Remodelling a Minibinder Surface Against an Archaeal Nucleotide Triphosphatase

The target was a probable inosine/xanthosine triphosphatase from Halobacteria, shown here as a sequence that may be only one domain of the protein. Enzymes of this family hydrolyse non-canonical nucleotides such as ITP and XTP. The binder was a minibinder of 64 residues, with one helix, a long loop and three strands facing the target.

Target sequence: MDVAVGSTNPVKIDAVERTLDQFEPTVMAVSVDSGVPEQPWSIEETVTGAETRARRALEATDADYGVGLEGGVARLEGVPGLSLIMWAAVTDGERIERGGGPTLSLPDDVATRLADGAELGPVMDDRLGTDGIAEDDGAAGVLTAGLTSRTQALGEAVACAFGPFIAASDDRRSTAEGRNS

Starting binder sequence: MTEEEVYEAFEEYMEEFRENGYYDPSDFDINSLEFYGYVFVYYFRRDENGKPYLEILSIRPARR

The site on the target was mixed in character. One helix offered Pro10 and Val11 as a small nonpolar patch, with Lys12 and Asp14 close by. Arg53 and Arg150 added positive charge, while Glu38, Glu70, Glu119 and Asp125 added negative charge. Between these lay loops rich in small residues, including Gly138 and Ala139. The starting binder laid its helix near Pro10, Thr8 and Asn9, its loop across the charged centre, and its strands toward Asp125.

Nothing here was measured in a laboratory: the structures were modelled, and each effect was called from a structure prediction model's own confidence in the interface. In every round, substitutions were made on the best design so far and judged against it.

The first round combined p.Asp27Gly + p.Asp29Ser, both in the binder's loop. Asp27 had hydrogen-bonded to the target's Asn9 and formed a salt bridge with its Lys12. Asp29 had packed against the target's Leu120, Gly138, Ala139 and Arg150, and its side chain had hydrogen-bonded to the backbone of Ala139. The pair was flagged for a possible loss of affinity, as a prediction, and the starting design was kept. The model gave no trustworthy placement for the variant, so its contacts cannot be described. Both substitutions removed a negative charge near basic target residues, which may have contributed.

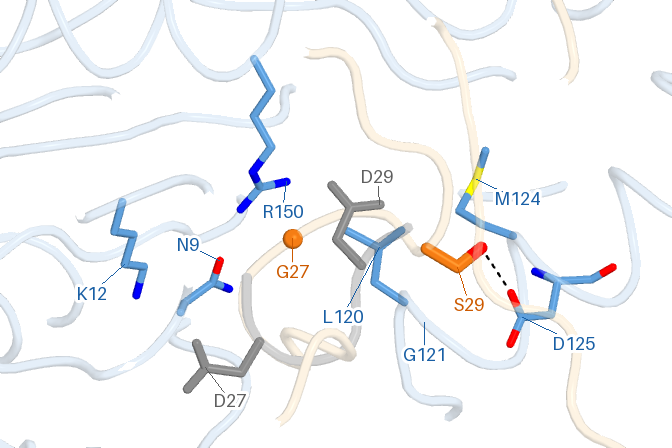
Close-up of p.Asp27Gly and p.Asp29Ser, with the old side chains in gray, the new ones in orange and target residues including Asn9, Lys12, Leu120 and Arg150 in blue. The close-ups each come from a single predicted structure, whose polar contacts are dashed; the description keeps to bonds found in a majority of the models.

The second round paired p.Met14Ser + p.Phe28Leu. Helix residue Met14 had rested on the target's Pro10. Loop residue Phe28 had packed on Glu119 of the target, while its backbone hydrogen-bonded with that of Gly121. The variant's predicted affinity for the target decreased, and the starting design again stood. No reliable pose was available to show what replaced those contacts. A small, polar serine is a poor match for nonpolar Pro10, which is one plausible cause, though the two changes were not separated.

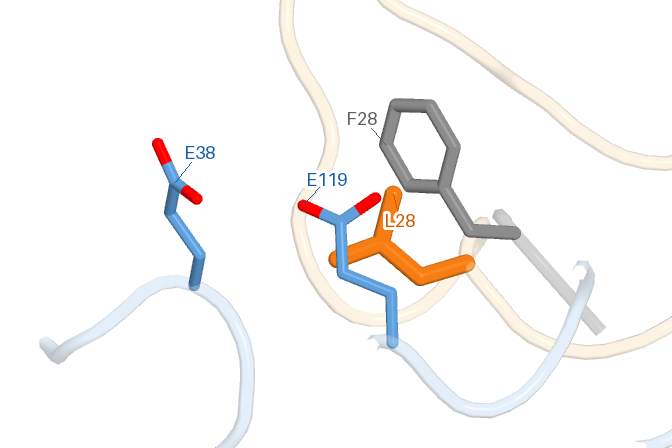
Close-up of p.Phe28Leu beside the target's Glu38 and Glu119.

The third round joined p.Tyr13Leu + p.Pro25Ala. Tyr13, on the helix, had packed on the target's Pro10; Pro25, in the loop, had covered Glu38, Gln39, Pro40 and Gly71. Relative to the best design so far, the pair strengthened the predicted association with the target, and it was carried forward. Leu13 still packed on Pro10. Ala25 touched less of the target, keeping Gln39, but its backbone now hydrogen-bonded with that of Glu38. Elsewhere, the binder's Tyr23 gained a backbone hydrogen bond to Arg53, and its Leu33 reached Val11. Proline's backbone is less able to hydrogen-bond than alanine's, which may explain part of the gain.

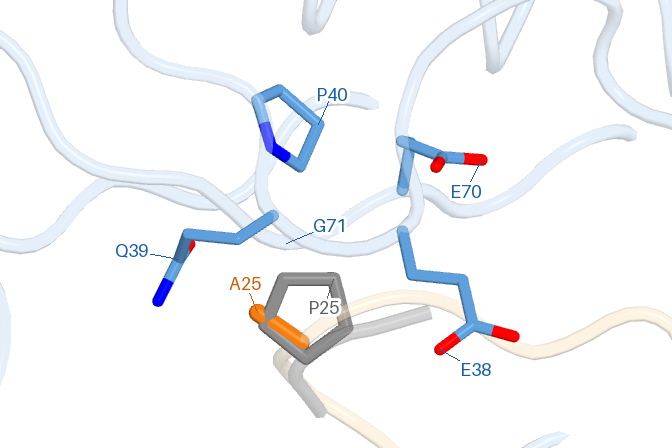
Close-up of p.Pro25Ala near the target's Glu38, Gln39, Pro40, Glu70 and Gly71.

The fourth round tested p.Ser32Thr alone. Ser32 began the binder's first strand region and packed on the target's Asp137. The model's verdict made this substitution an upgrade to predicted binding, and Thr32 joined the best design so far. The new side chain still packed on Asp137, while the neighbouring Ile30 lost a backbone hydrogen bond with Gly138. The listed contacts therefore do not account for the improvement.

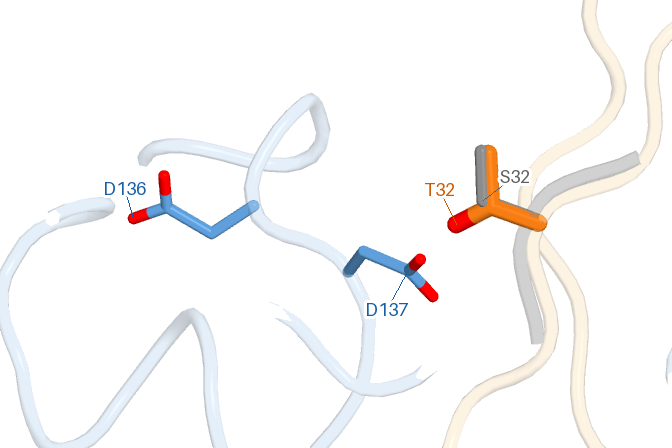
Close-up of p.Ser32Thr with the target's Asp136 and Asp137.

The fifth round brought together p.Tyr22Ile + p.Glu55Lys. Tyr22, in the loop, had packed on the target's Ser31, Val32 and Asp33, with a backbone hydrogen bond to Arg53. Glu55, on the third strand, had no steady contact. In the predicted comparison of binding, the advantage lay with the best design so far, which was retained. Lys55 formed a salt bridge with the target's Asp125, but Ile22 kept only Val32 and Asp33, and the backbone bond to Arg53 disappeared. That lost bond may have cost more than the new salt bridge returned.

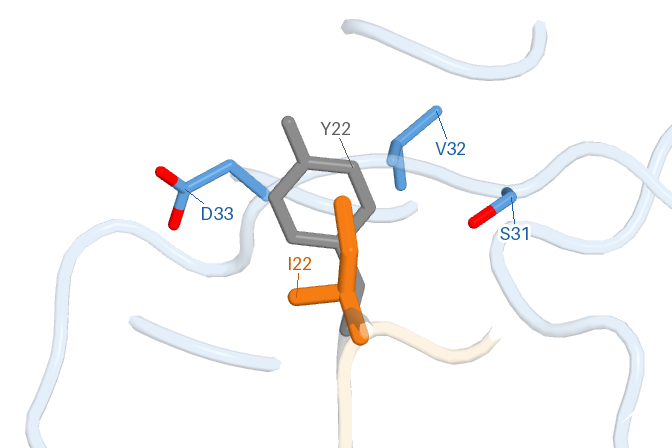
Close-up of p.Tyr22Ile with the target's Ser31, Val32 and Asp33.

The sixth round made p.Glu55Lys by itself, again replacing a glutamate without a steady target contact. Its predicted effect on binding was neutral, and the best design so far was left as it was. The salt bridge between Lys55 and the target's Asp125 appeared once more. Opposite charges suit each other here, yet the contact added little alone, perhaps because exposed salt bridges often yield modest net benefit. The result also made Ile22 the likelier source of the previous round's decline.

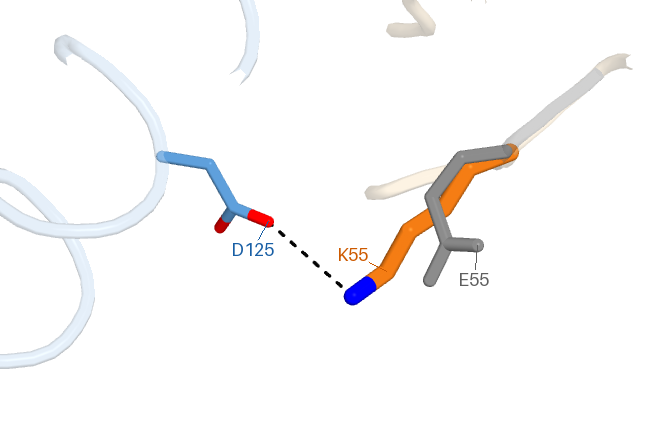
Close-up of p.Glu55Lys facing the target's Asp125.

The seventh round combined p.Asn20Gln + p.Asp27Glu + p.Leu57Phe. Asn20, on the helix, had packed on the target's Ser31; Asp27 had bonded to Asn9 and Lys12; Leu57, on the third strand, had packed on Asp125. The set was flagged for a possible, and large, loss of predicted affinity, and was set aside. Gln20 hydrogen-bonded to Thr8 and Phe57 reached Ile133 as well as Asp125, but Glu27 merely packed on Asn9. The backbone bonds from the binder's Tyr22 and Tyr23 to Arg53 were also lost. Glutamate keeps the charge of aspartate but is longer, and that extra length may have fitted poorly.

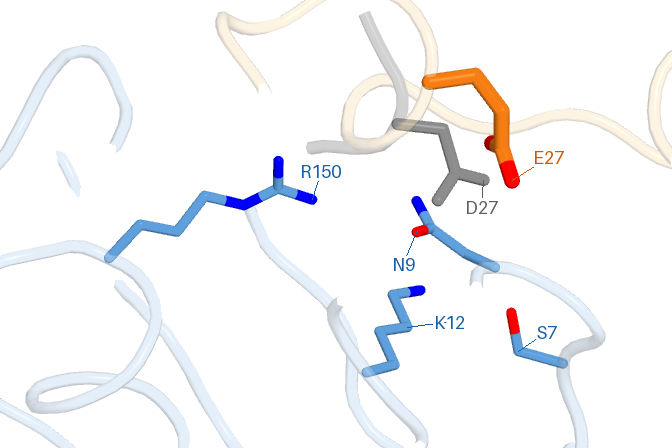
Close-up of p.Asp27Glu near the target's Ser7, Asn9, Lys12 and Arg150.

The eighth round isolated p.Asp24Asn. This loop aspartate had formed salt bridges with the target's Lys12 and Arg53, although it also sat against Glu70, a residue of like charge. The variant's predicted affinity for the target decreased greatly, so Asp24 was retained. Its pose was too uncertain to read contacts from. Asparagine is neutral and cannot form those salt bridges, and easing the repulsion from Glu70 evidently did not compensate in this setting.

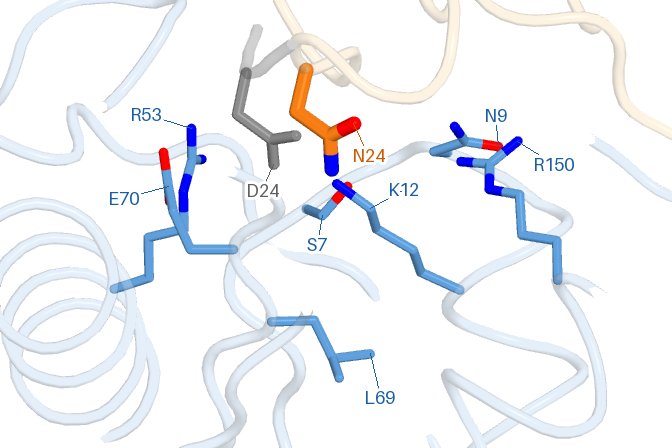
Close-up of p.Asp24Asn laid onto the earlier design's pose, near the target's Lys12, Arg53 and Glu70.

The ninth round joined p.Tyr22Ile + p.Asp24Asn + p.Ile59Met. Tyr22 had its loop contacts and backbone bond to Arg53, Asp24 its salt bridges to Lys12 and Arg53, and Ile59, on the third strand, no steady target contact. Relative to the best design so far, the set greatly weakened the predicted association with the target and was not adopted. With no dependable pose, the new contacts remain unknown. The loss of charge at position 24 is again a possible contributor.

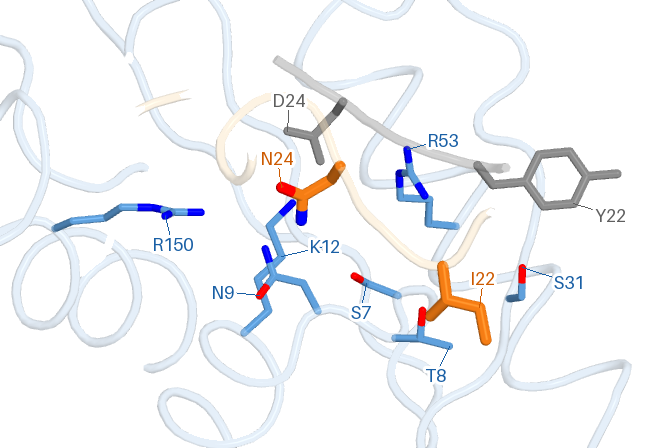
Close-up of p.Tyr22Ile and p.Asp24Asn laid onto the earlier design's pose, near the target's Ser31, Lys12 and Arg53.

The tenth round paired p.Tyr23Leu + p.Leu33Ile. Tyr23 had packed on the target's Glu38 and made a backbone bond to Arg53; Leu33, on the first strand, had packed on Pro10 and Val11. The combination was a severe downgrade to predicted binding, leaving the best design so far in place. Leu23 made only slight contact with Glu38, and Ile33 exchanged Val11 for Asp14. The binder's Leu13 also came away from Pro10. Trading nonpolar Val11 for charged Asp14 suits an isoleucine poorly, which may be part of the cause.

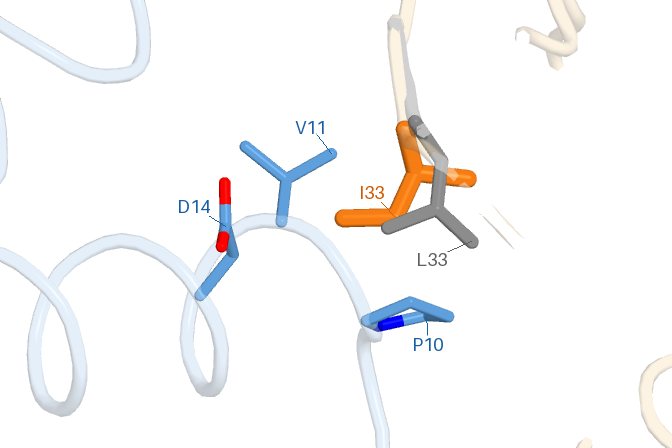
Close-up of p.Leu33Ile with the target's Pro10, Val11 and Asp14.

The eleventh round combined p.Asp27Gln + p.Leu33Trp + p.Ser58Ile. Asp27 had held Asn9 and Lys12, Leu33 had packed on Pro10 and Val11, and Ser58, on the third strand, had only grazed the target's Ala134. In predicted binding, the best design so far held a large advantage over the variant and was kept. The model could not place the new side chains with confidence. Neutral glutamine cannot form a salt bridge with Lys12, a likely handicap, but the separate contributions are unresolved.

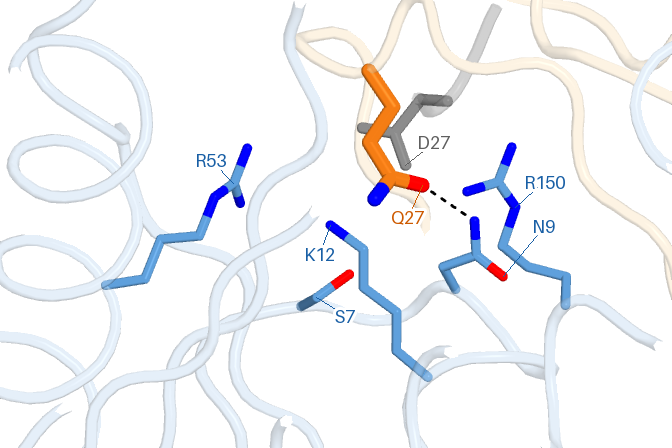
Close-up of p.Asp27Gln near the target's Asn9, Lys12, Arg53 and Arg150.

The twelfth round tested p.Asp27Glu alone, replacing the aspartate that had bonded to Asn9 and bridged to Lys12. The effect on predicted binding was strongly negative, and Asp27 stayed. Glu27 still hydrogen-bonded to Asn9 and packed on it, but the salt bridge to Lys12 was gone. So were the backbone bonds from Tyr22 and Tyr23 to the target's Arg53. With charge unchanged, the longer side chain is the probable source of the trouble.

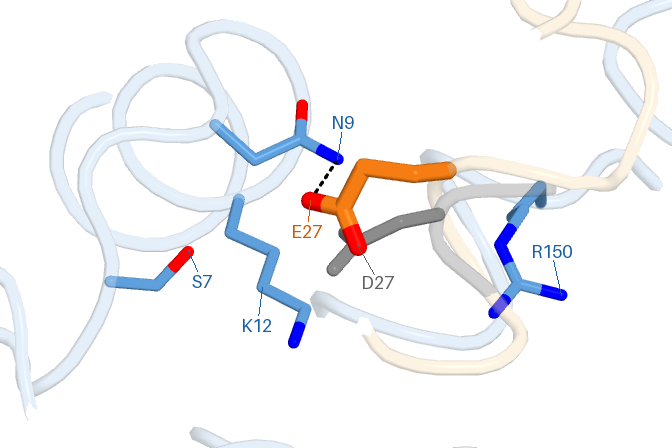
Close-up of p.Asp27Glu as a single substitution, with the target's Ser7, Asn9, Lys12 and Arg150.

The thirteenth round joined p.Phe17Met + p.Leu33Tyr + p.Phe44Leu. Phe17, on the helix, had packed on the target's Thr8 and Asn9; Leu33 had covered Pro10 and Val11; Phe44, on the second strand, had made slight contact with Pro122. The set was flagged for a possible loss of affinity, predicted to be large, and was not carried forward. Met17 kept Thr8 but lost Asn9, Tyr33 moved from Val11 to Asp14, and Leu44 had no steady contact. Replacing flat aromatic rings with aliphatic chains may have reduced the packing, though no single change can be blamed.

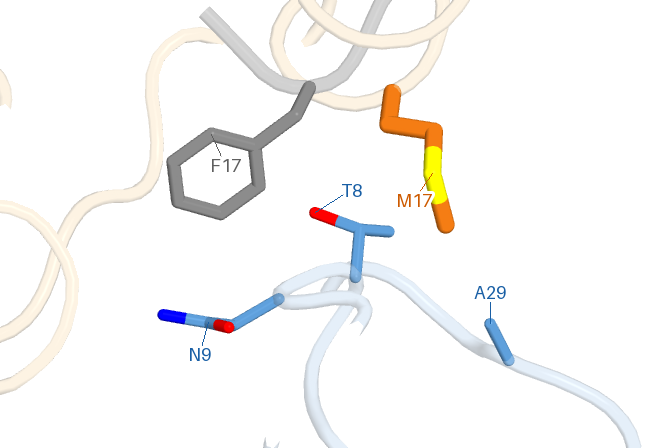
Close-up of p.Phe17Met near the target's Thr8, Asn9 and Ala29.

The fourteenth round combined p.Leu13Tyr + p.Phe17Ala + p.Tyr43Phe. Leu13 had packed on Pro10 and Phe17 on Thr8 and Asn9. Tyr43, on the second strand, had packed on the target's Gly121, Pro122 and Asp125 and hydrogen-bonded to Asp125. The variant's predicted affinity for the target fell far below that of the best design so far, which remained unchanged. Tyr13 still met Pro10, but Ala17 only brushed Thr8, and Phe43 kept the packing without the hydrogen bond. Alanine's small size and phenylalanine's missing hydroxyl are both plausible causes.

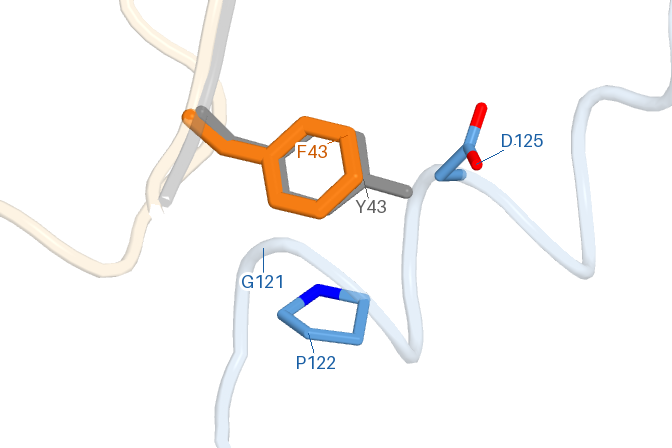
Close-up of p.Tyr43Phe with the target's Gly121, Pro122 and Asp125.

The fifteenth round brought together p.Phe17Tyr + p.Asn20Tyr + p.Tyr43Met. Phe17 had packed on Thr8 and Asn9, Asn20 on Ser31, and Tyr43 on Gly121, Pro122 and Asp125, with its hydrogen bond to Asp125. Relative to the best design so far, the set greatly weakened the predicted association with the target and was dropped. Tyr17 kept both neighbours, Tyr20 had little contact with Ser31, and Met43 retained the packing but not the bond. Methionine has no hydroxyl to replace tyrosine's, which may have mattered.

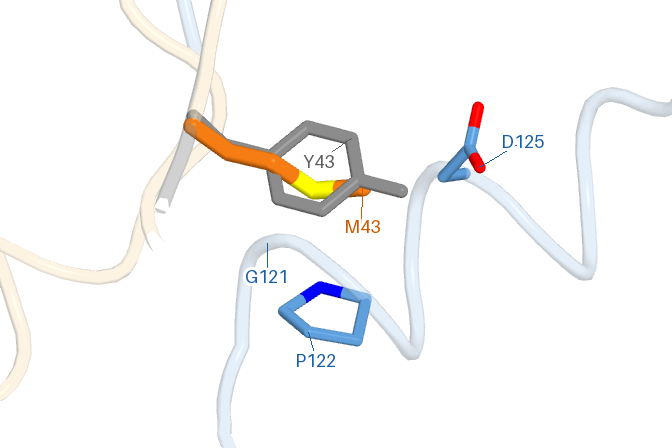
Close-up of p.Tyr43Met with the target's Gly121, Pro122 and Asp125.

The sixteenth round combined p.Tyr22Ile + p.Asp24Asn + p.Glu55Lys. Tyr22 had packed on Ser31, Val32 and Asp33 with its backbone bond to Arg53; Asp24 had bridged to Lys12 and Arg53 while facing Glu70; Glu55 had no steady contact. The model made the trio an upgrade to predicted binding, and it became the best design so far. Ile22 kept Val32, Asp33 and the backbone bond to Arg53. The side chain of Asn24 hydrogen-bonded to Glu70 and to the backbones of Glu38 and Gly71, and Lys55 bridged to Asp125. Neutral asparagine can hydrogen-bond beside Glu70 without like-charge repulsion, a reasonable but unproven explanation, since the same substitution had failed alone.

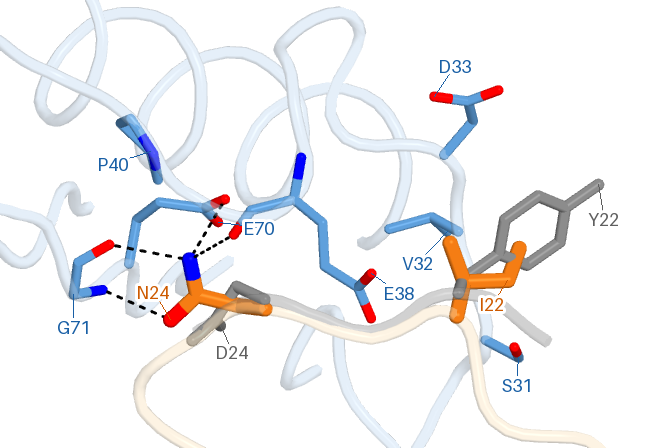
Close-up of p.Tyr22Ile and p.Asp24Asn near the target's Val32, Asp33, Glu38, Glu70 and Gly71.

That last variant was the overall best, predicted to be far better than the starting design. It carried Leu13, Ile22, Asn24, Ala25, Thr32 and Lys55.

Final binder sequence: MTEEEVYEAFEELMEEFRENGIYNASDFDINTLEFYGYVFVYYFRRDENGKPYLKILSIRPARR

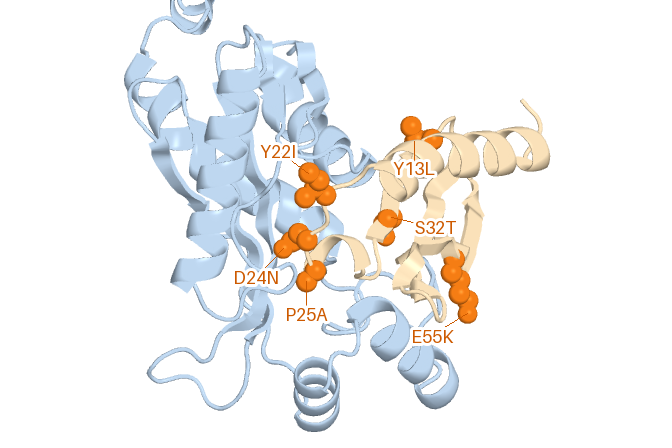
The whole final complex, with the target in pale blue, the binder in pale orange and the side chains that differ from the starting design as orange spheres.

Taken together, the predictions favor a binder that matches each part of this mixed surface separately. Near the target's Pro10 and Val11, they favor nonpolar side chains: leucine at binder positions 13 and 33, and methionine at 14. Isoleucine, tryptophan and tyrosine at position 33 all appeared in sets that fared much worse, though never alone. Phenylalanine at 17 is the safer choice beside Thr8 and Asn9, with the same reservation.

The clearest single requirement is aspartate at position 27, facing Asn9 and Lys12. Even glutamate, tested alone, was predicted to be much worse; glycine and glutamine also fared badly, but in company. Tyrosine at 43 is favored for combining packing on Gly121 and Pro122 with a hydrogen bond to Asp125, since both sets that lost the hydroxyl fell sharply.

Position 24 depends on context. Aspartate can bridge to Lys12 and Arg53, and asparagine alone was strongly disfavored, yet asparagine was accepted alongside Ile22 and Lys55. Ile22 likewise did poorly with Lys55 alone, so these residues are best considered together. Lys55 is tolerated opposite Asp125 but brought no clear gain by itself. Alanine at 25 and threonine at 32 are favored, the first supported only as part of a pair. What to avoid, on this evidence, is lengthening the side chain at 27, giving up the tyrosine hydroxyl at 43, or neutralizing position 24 without its accompanying changes.